Engineer: Which surface of the target does this minibinder cover?

Analyst: It covers mostly strand residues, plus a few in loops and the C-terminal tail, on a lipid/polyisoprenoid-binding YceI-like domain-containing protein from Chitinophagaceae. All structures and binding effects here are computed predictions, with no laboratory measurements behind them.

Engineer: The target sequence is MKKIILCLLIIPVSYTLKAQKFFTRNGEVSFYSKAPAETIQAENKQVLAIIDVSTKQVAFNLLTKGFLFQKQLMQDHFNEEVIESDKYPKASFTGKITDAVDLTKAGKYHVHITGQLTMHGVAKPVTTEADIEVASGELKATSSFKVAYEDYKITMPSLLKNNVAKTIAISVNIDCKPMNK

The 68-residue starting binder is MEELIEYMKERIEGLSPEEAYEELEDFIEEFIENLFSDVPIFPLFPGITKDDFFDFTHAMYDYLDELE

This is the structural model for those sequences.
């Protein structure tokens, strides 16, 4: 009886392409170790970070010479004797967000990330928690975790070895923008 | 690596600083998808590894930052 409704429900599928990858070249990684005489800490603000919200893959890469200390002598010591930056110039992480969350939608998420941290020429598994805030023009992520520096074959110089905690606290703070497209 | 860096330097030659940064970001975006896959990150430069991609990116940003 009703033939007039041959008018197709043309559902306009207007896909606004959403960025699936977020990038920064100014990611922040800091580390901190408490020592009796003073806190040993450094910050690198030149970290490359890539986060794919559709696949939940993450990658971070930094040059170890990018870590800045308040005291130049400690910075030289770090680069020459601790991390050996000339021999092992990079630290990197490659991993995945393991939670069953939909990161393509704006929101705040608390997630688990599992991957491989490579530094000092040694790759080790790391699992950490992160807080991720996704918005249309921005992805912010923060994470904190600890590493045992001996697991990375790092030998503390005799000057520091009795005063540096065996675990080093690492903080990550990134503010990524969508890749163009 | 040196070939890729020279290619990119030629590509951005004569651009304003803002345009040069945009051109670099457009270039790396084309290949970031390959970072997490089994294909070469730069098909035209098949000797370039995924780790070399990060070295290239660091080197190019350093180059552009020094030109300012």
């Amino acid at each position: 009886m009703k033939k007039i409704i041959l008018c197709l429900l043309i559902i306009p599928v207007s896909y606004t392409l959403k960025a699936q990858k977020f990038f920064t070249r100014n990611g922040e990684v800091s580390f901190y170790s408490k020592a009796p005489a003073e806190t040993i800490q450094a910050e690198n603000k030149q970290v490359l970070a890539i986060i794919d919200v559709s696949t939940k893959q993450v990658a971070f890469n930094l040059l170890t010479k990018g870590f800045l200390f308040q005291k130049q002598l400690m910075q030289d010591h770090f680069n020459e004797e601790v991390i050996e930056s000339d021999k092992y110039p990079k630290a990197s992480f490659t991993g995945k967000i393991t939670d069953a969350v939909d990161l393509t939608k704006a929101g705040k998420y608390h997630v688990h990330i599992t991957g491989q941290l490579t530094m000092h020429g040694v790759a080790k598994p790391v699992t950490t928690e992160a807080d991720i805030e996704v918005a249309s023009g921005e992805l912010k992520a923060t994470s904190s975790f600890k590493v045992a520096y001996e697991d990375y074959k790092i030998t503390m110089p005799s000057l520091l070895k009795n005063n540096v905690a065996k675990t080093i606290a690492i903080s990550v703070n990134i503010d990524c923008k969508p890749m163009n497209k | 690596m040196e070939e890729l860096i020279e290619y990119m330097k030629e590509r951005i030659e004569g651009l304003s600083p803002e345009e040069a940064y945009e051109e670099l970001e457009d270039f790396i975006e084309e290949f970031i998808e390959n970072l997490f896959s089994d294909v070469p990150i730069f098909p035209l430069f098949p000797g370039i590894t995924k780790d070399d991609f990060f070295d290239f990116t660091h080197a190019m940003y350093d180059y552009l930052d020094e030109l300012e």

How do they meet?

Analyst: The binder's helix 2 lies against target Lys21, Ile50 and the tail, and the following loop reaches Ile50 and Gln57 through Ala59. Helix 3 covers target Leu48, Asn61 and Leu63 and forms salt bridges to Lys90 and Arg25. Each candidate is compared with the incumbent, the best design so far.

Engineer: Take I32R with F53Y. Binder Ile32, in helix 2, rests against target Lys21, Ile50 and Met179, while Phe53 in helix 3 grazes Ile50.

Analyst: Computed binding goes down sharply, and no reliable pose emerges. Arginine probably fits poorly between hydrophobic side chains and a positive lysine, although the tyrosine may share the blame.

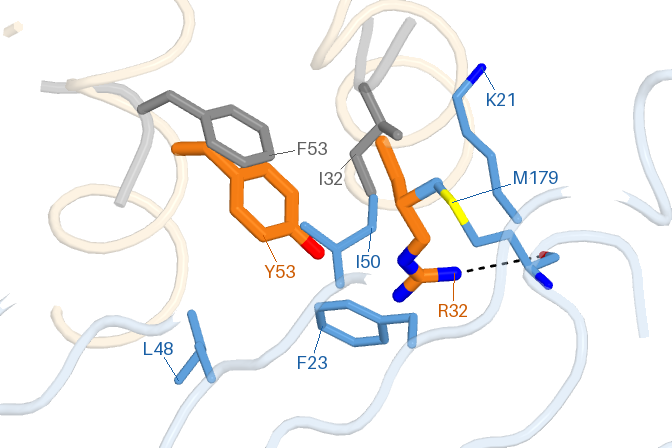
I32R and F53Y near target Lys21, Phe23, Leu48, Ile50 and Met179, with old side chains gray, new ones orange and target residues blue. Only one of the repeated predictions is pictured each time, with dashes for its possible hydrogen bonds; the text goes by what most predictions agree on, which may be fewer bonds.

Engineer: What about I32K with E33Q? Next to that same isoleucine, binder Glu33 forms a salt bridge with target Lys21.

Analyst: This candidate ranks far worse, with no dependable placement on the target. Adding a positive charge near Lys21 while removing a negative one could be unfavorable, as could losing the isoleucine's packing. The effects cannot be separated.

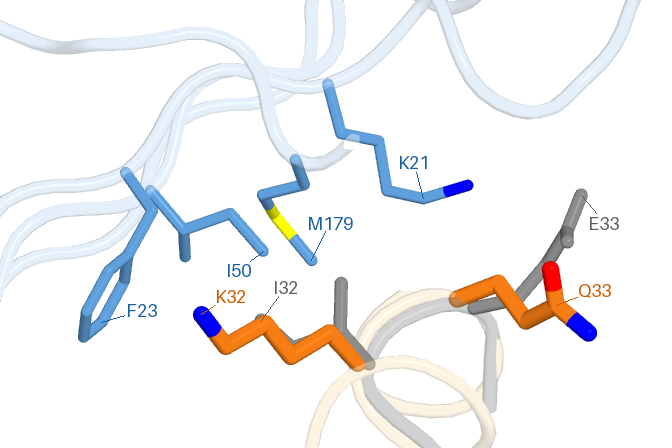
I32K and E33Q with target Lys21, Phe23, Ile50 and Met179.

Engineer: Consider E29S with F36I. Binder Glu29, in helix 2, lies along target Met179, Asn180 and Lys181 and hydrogen-bonds to the Asn180 backbone. Phe36, in the loop, covers target Ile50, Gln57, Val58 and Ala59.

Analyst: The pair is predicted to impair binding severely, and the pose becomes uncertain. Isoleucine may be unable to cover the strands as a flat ring does, but the serine also gives up reach toward the tail.

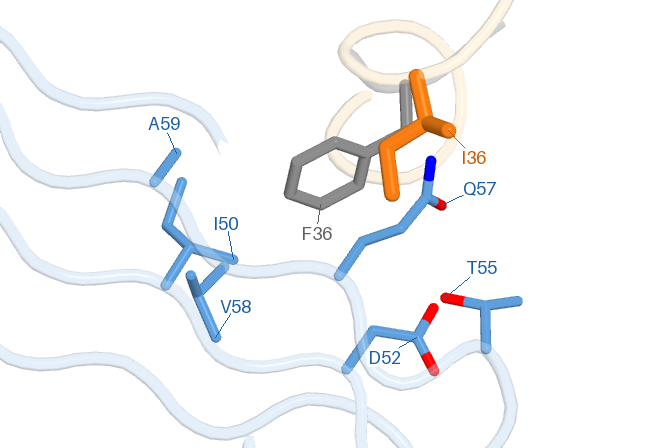
F36I laid onto the earlier design's pose, with target Ile50, Asp52, Thr55, Gln57, Val58 and Ala59.

Engineer: And E68Q? Glu68 ends the binder and has no lasting contact with the target.

Analyst: Computed binding is essentially unchanged, so the starting design stays. Glutamine finds no partner either, which probably explains why the charge matters little.

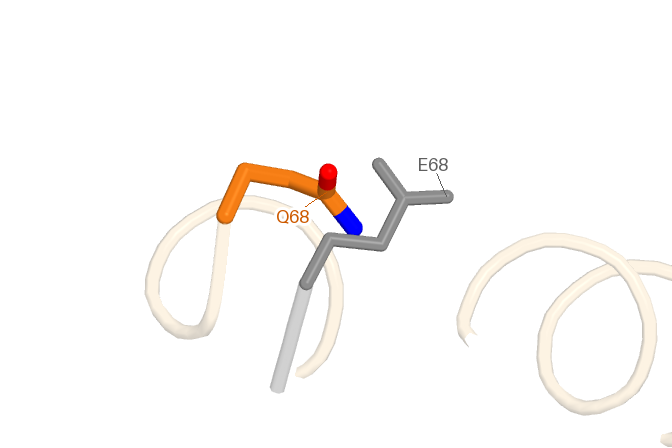
E68Q, with no target residue close enough to draw.

Engineer: In helix 3, what do D55E and T57I do? Binder Asp55 lies against target Lys90 in a salt bridge, and Thr57 touches target Leu48.

Analyst: The candidate ranks level with the incumbent and is not kept. Glu55 retains the salt bridge, though not the close packing, and Ile57 still meets Leu48. Each substitution seems to do roughly the old job.

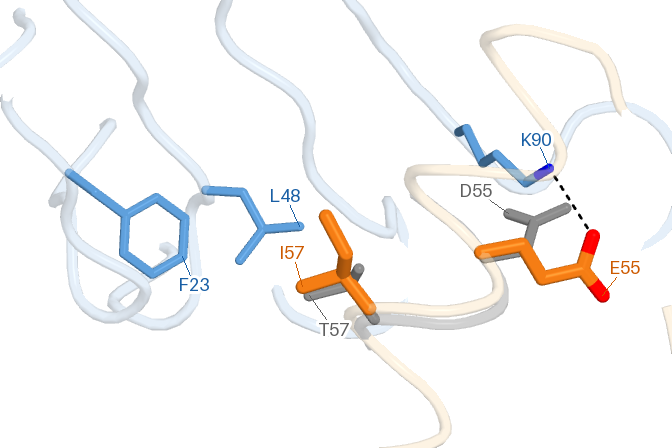
D55E and T57I with target Phe23, Leu48 and Lys90.

Engineer: How about D26N? Binder Asp26, in helix 2, has no stable partner on the target.

Analyst: It makes no real difference in silico and is set aside. Asparagine is similar in size and likewise makes no persistent contact.

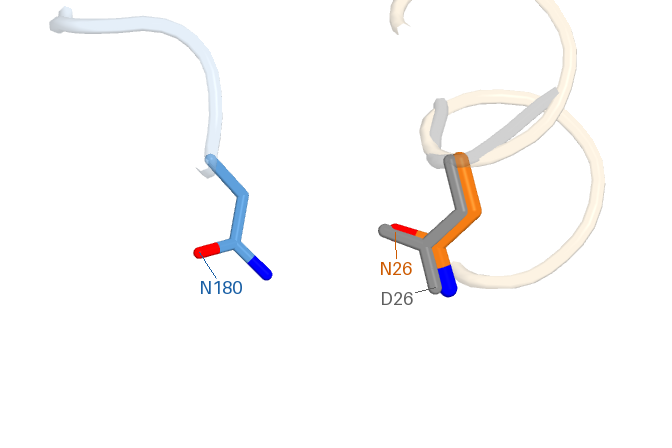
D26N near target Asn180.

Engineer: F54H changes one ring for another in helix 3. Binder Phe54 sits on target Leu48, Ile50 and Asn61.

Analyst: That candidate scores far below the incumbent and has no trustworthy pose. The substitution stands alone, so the loss belongs to this position. Histidine is smaller and more polar, and likely pays a price for burying its nitrogens against leucine and isoleucine.

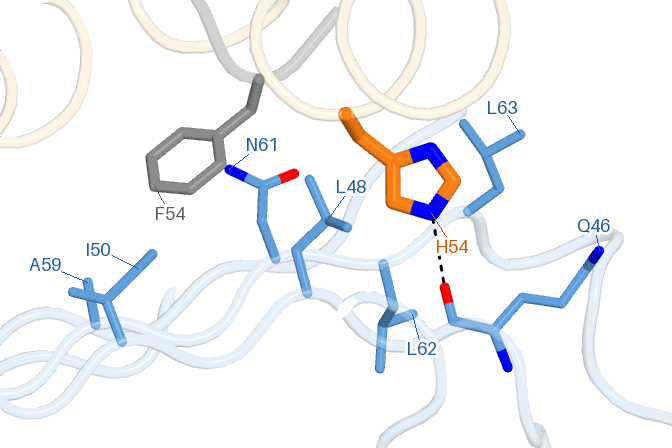
F54H with target Gln46, Leu48, Ile50, Ala59, Asn61, Leu62 and Leu63.

Engineer: E29K reverses the charge of the binder glutamate lying along the target's tail. What follows?

Analyst: Computed binding holds about steady, and the incumbent remains. Lys29 only brushes Met179, Asn180 and Lys181. Binder His58 gains contact with target Leu62, while Glu33 stops packing against Lys21. Close contact with the tail appears dispensable here, which casts suspicion on F36I in the earlier pair, although serine could behave differently from lysine.

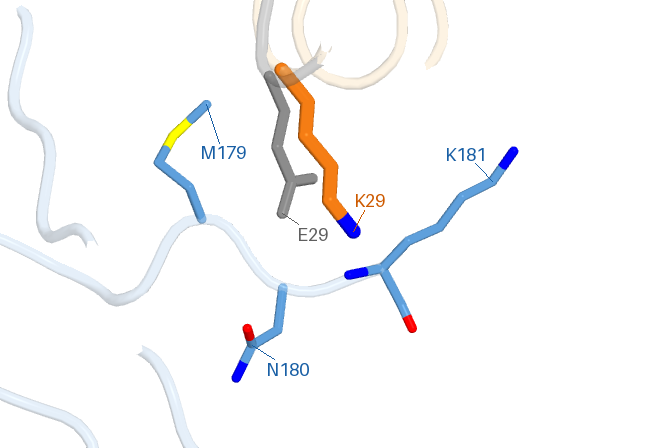
E29K with target Met179, Asn180 and Lys181.

Engineer: Take F36S with Y61Q. Binder Phe36 covers the patch beside target Ile50, and Tyr61, in helix 3, leans on target Phe23 and Arg25.

Analyst: The candidate underperforms badly in silico, with no convincing pose. Replacing both aromatic rings with polar groups probably removes too much packing, though neither substitution can be singled out.

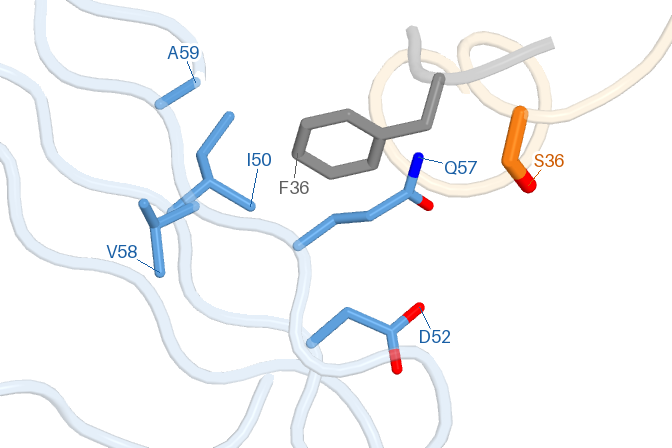
F36S laid onto the earlier design's pose, with target Ile50, Asp52, Gln57, Val58 and Ala59.

Engineer: What of E13K? Binder Glu13 is in a loop and does not engage the target.

Analyst: It ranks about the same and is not adopted. The lysine also stays clear, presumably too distant for its charge to count.

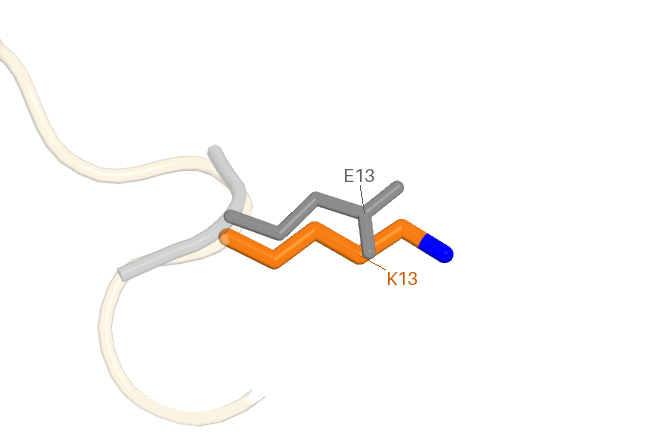
E13K, with no target residue within drawing range.

Engineer: Now E33A with K50M. Binder Glu33 has its salt bridge to target Lys21, and binder Lys50, in helix 3, makes no regular contact.

Analyst: Computed binding goes up, and this candidate becomes the incumbent. Ala33 only skims Lys21, and Met50 lightly touches target Ile50. Binder Ile32 now reaches target Phe23, and Phe53 settles on Phe23 and Ile50. Meanwhile, Phe36 leaves Val58 and Ala59, and binder Asp51 loses its salt bridge to Lys90. Improved hydrophobic packing may outweigh the lost charge pairs, but the credit cannot be divided between the substitutions.

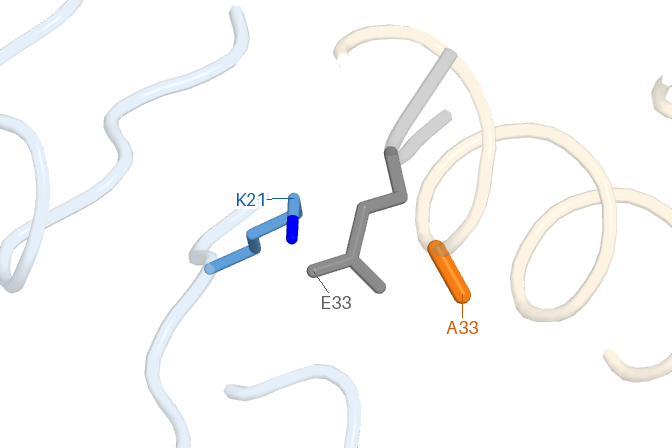
E33A beside target Lys21.

Engineer: On that background, consider Y21T with F54A. Binder Tyr21, in helix 2, grazes target Arg25, and Phe54 now spans target Leu48, Ile50, Ala59, Phe60 and Asn61.

Analyst: It ranks worse and is dropped. Thr21 has no steady contact, Ala54 keeps only Asn61, and the binder shifts. Its Glu29 and the backbone of Phe36 gain hydrogen bonds to target Asn180 and Gln57, but Ile32 leaves Phe23 and a salt bridge from binder Asp26 to Lys181 disappears. Losing the Phe54 ring is the likelier cause, given the histidine result, though Y21T may contribute.

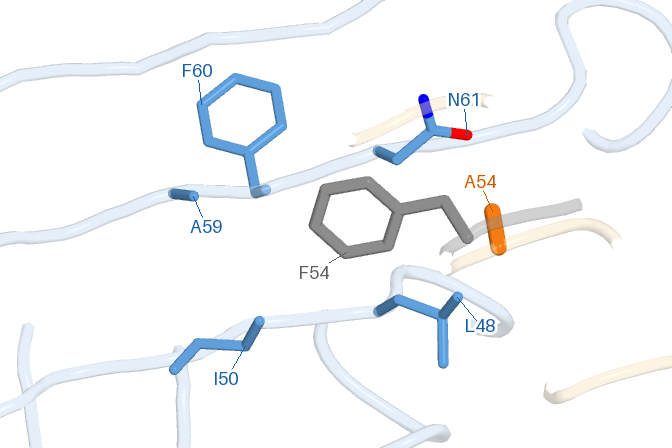
F54A with target Leu48, Ile50, Ala59, Phe60 and Asn61.

Engineer: What about M1S with F31L? Neither binder Met1, at the N-terminus, nor Phe31, in helix 2, has a lasting target contact.

Analyst: Together they are predicted to improve binding, and both are carried forward. Neither new residue engages the target, so the contacts do not explain the gain.

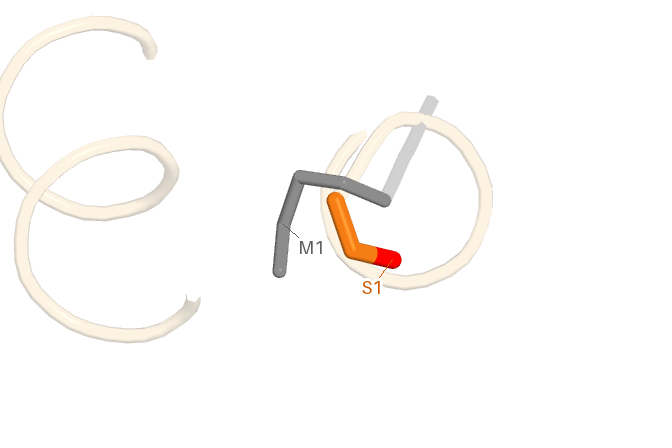
M1S, with no target residue near enough to show.

Engineer: L35M is in the loop after helix 2, where binder Leu35 just reaches target Ile50.

Analyst: This candidate outperforms the incumbent in silico and replaces it. Met35 lies against both Lys21 and Ile50, probably because its longer, flexible chain reaches where branched leucine cannot. The backbone of binder Ala33 gains a hydrogen bond to Lys21, and the Asp51 salt bridge to Lys90 returns. In exchange, binder Phe36, Met50 and Phe54 lose contact with target Lys21, Ala59 and Phe60, respectively.

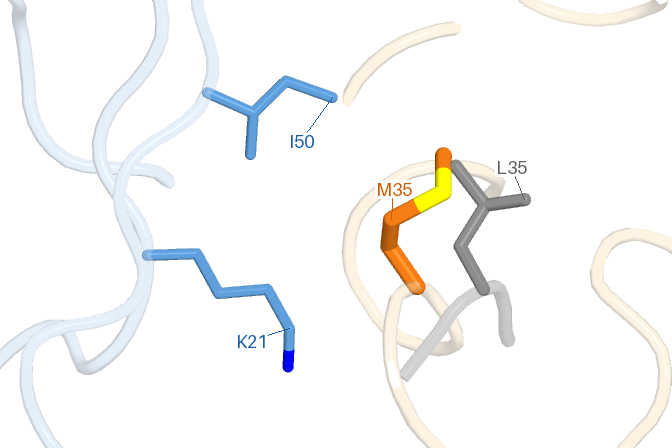
L35M with target Lys21 and Ile50.

Engineer: And F36L next door? Binder Phe36 currently rests on target Ile50, Asp52 and Gln57.

Analyst: Computed binding goes down steeply, so phenylalanine stays. Leu36 leaves that patch for Lys21. Binder Met35 loses Ile50, and both the Ala33 hydrogen bond and the Asp51 salt bridge vanish, although Glu29 regains its bond to the Asn180 backbone. Hydrophobicity alone seems insufficient. The broad ring probably seats the loop, consistent with the isoleucine and serine candidates.

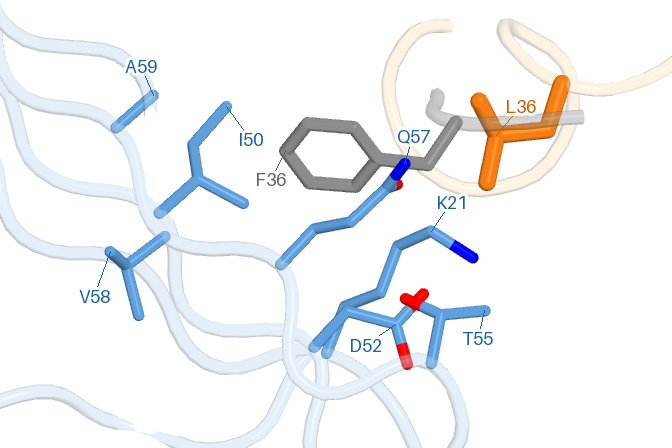
F36L with target Lys21, Ile50, Asp52, Thr55, Gln57, Val58 and Ala59.

Engineer: Consider A59E with D62A in helix 3. Binder Ala59 has no steady contact, and Asp62 brushes target Leu63.

Analyst: The candidate scores on a par with the incumbent, which stays. Neither new residue holds a target contact, suggesting that the light touch on Leu63 contributes little.

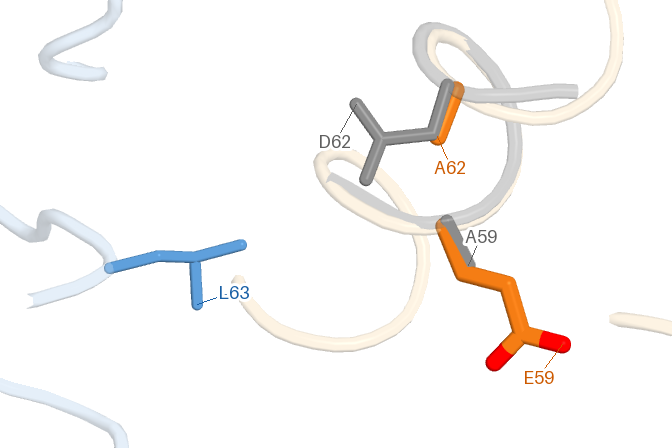
A59E and D62A near target Leu63.

Engineer: What does I32G do? Binder Ile32 now nestles among target Lys21, Phe23, Ile50 and Met179.

Analyst: It scores below the incumbent and is not kept. Gly32 loses Phe23 and scarcely meets the others. Binder Phe53 leaves target Ile50, while Met50 settles against it and Phe36 regains Val58 and Ala59. Glycine likely leaves a gap and may loosen the helix. The arginine and lysine candidates also fit a preference for a nonpolar side chain here.

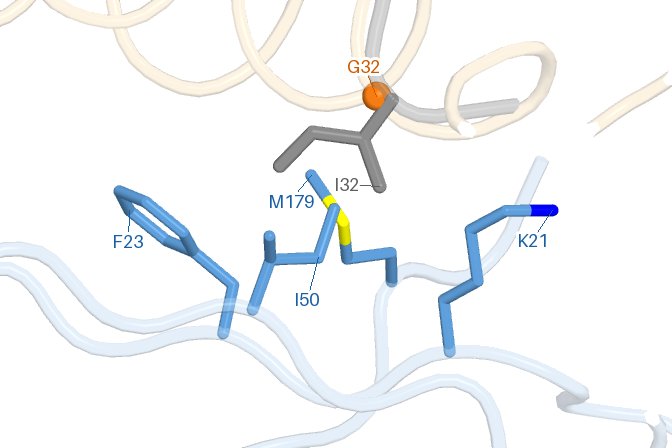
I32G with target Lys21, Phe23, Ile50 and Met179.

Engineer: Which design comes out best overall?

Analyst: The one carrying M1S, F31L, E33A, L35M and K50M. It ranks far better than the start, and its predicted interface is confident.

Its sequence is SEELIEYMKERIEGLSPEEAYEELEDFIEELIANMFSDVPIFPLFPGITMDDFFDFTHAMYDYLDELE

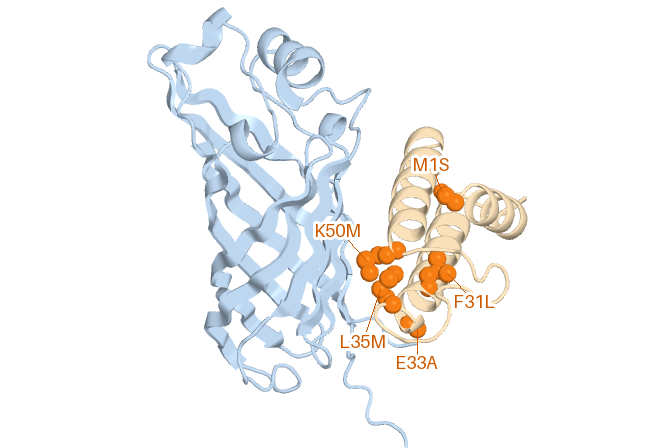
The whole final complex, with the target pale blue, the binder pale orange and side chains that differ from the start as orange spheres.

Engineer: So what does this target want from a binder?

Analyst: The predictions favor hydrophobic coverage of target Ile50 and nearby Leu48 and Phe23. On the binder, that means a substantial aliphatic side chain at position 32, flexible methionine at 35, and phenylalanines at 36 and 54. Around them, the best design keeps His58 hydrogen-bonded to target Asn61, Tyr61 against Arg25, and aspartates paired with target Lys90, Arg25 and Lys181, though these contacts are not individually shown to be necessary. The Glu33 salt bridge appears expendable, at least alongside K50M, and charge changes outside the hydrophobic patch generally matter little. The predictions argue against glycine at 32 and probably positive charge there, against giving up the ring at 36 even for leucine, and against a smaller or more polar residue at 54.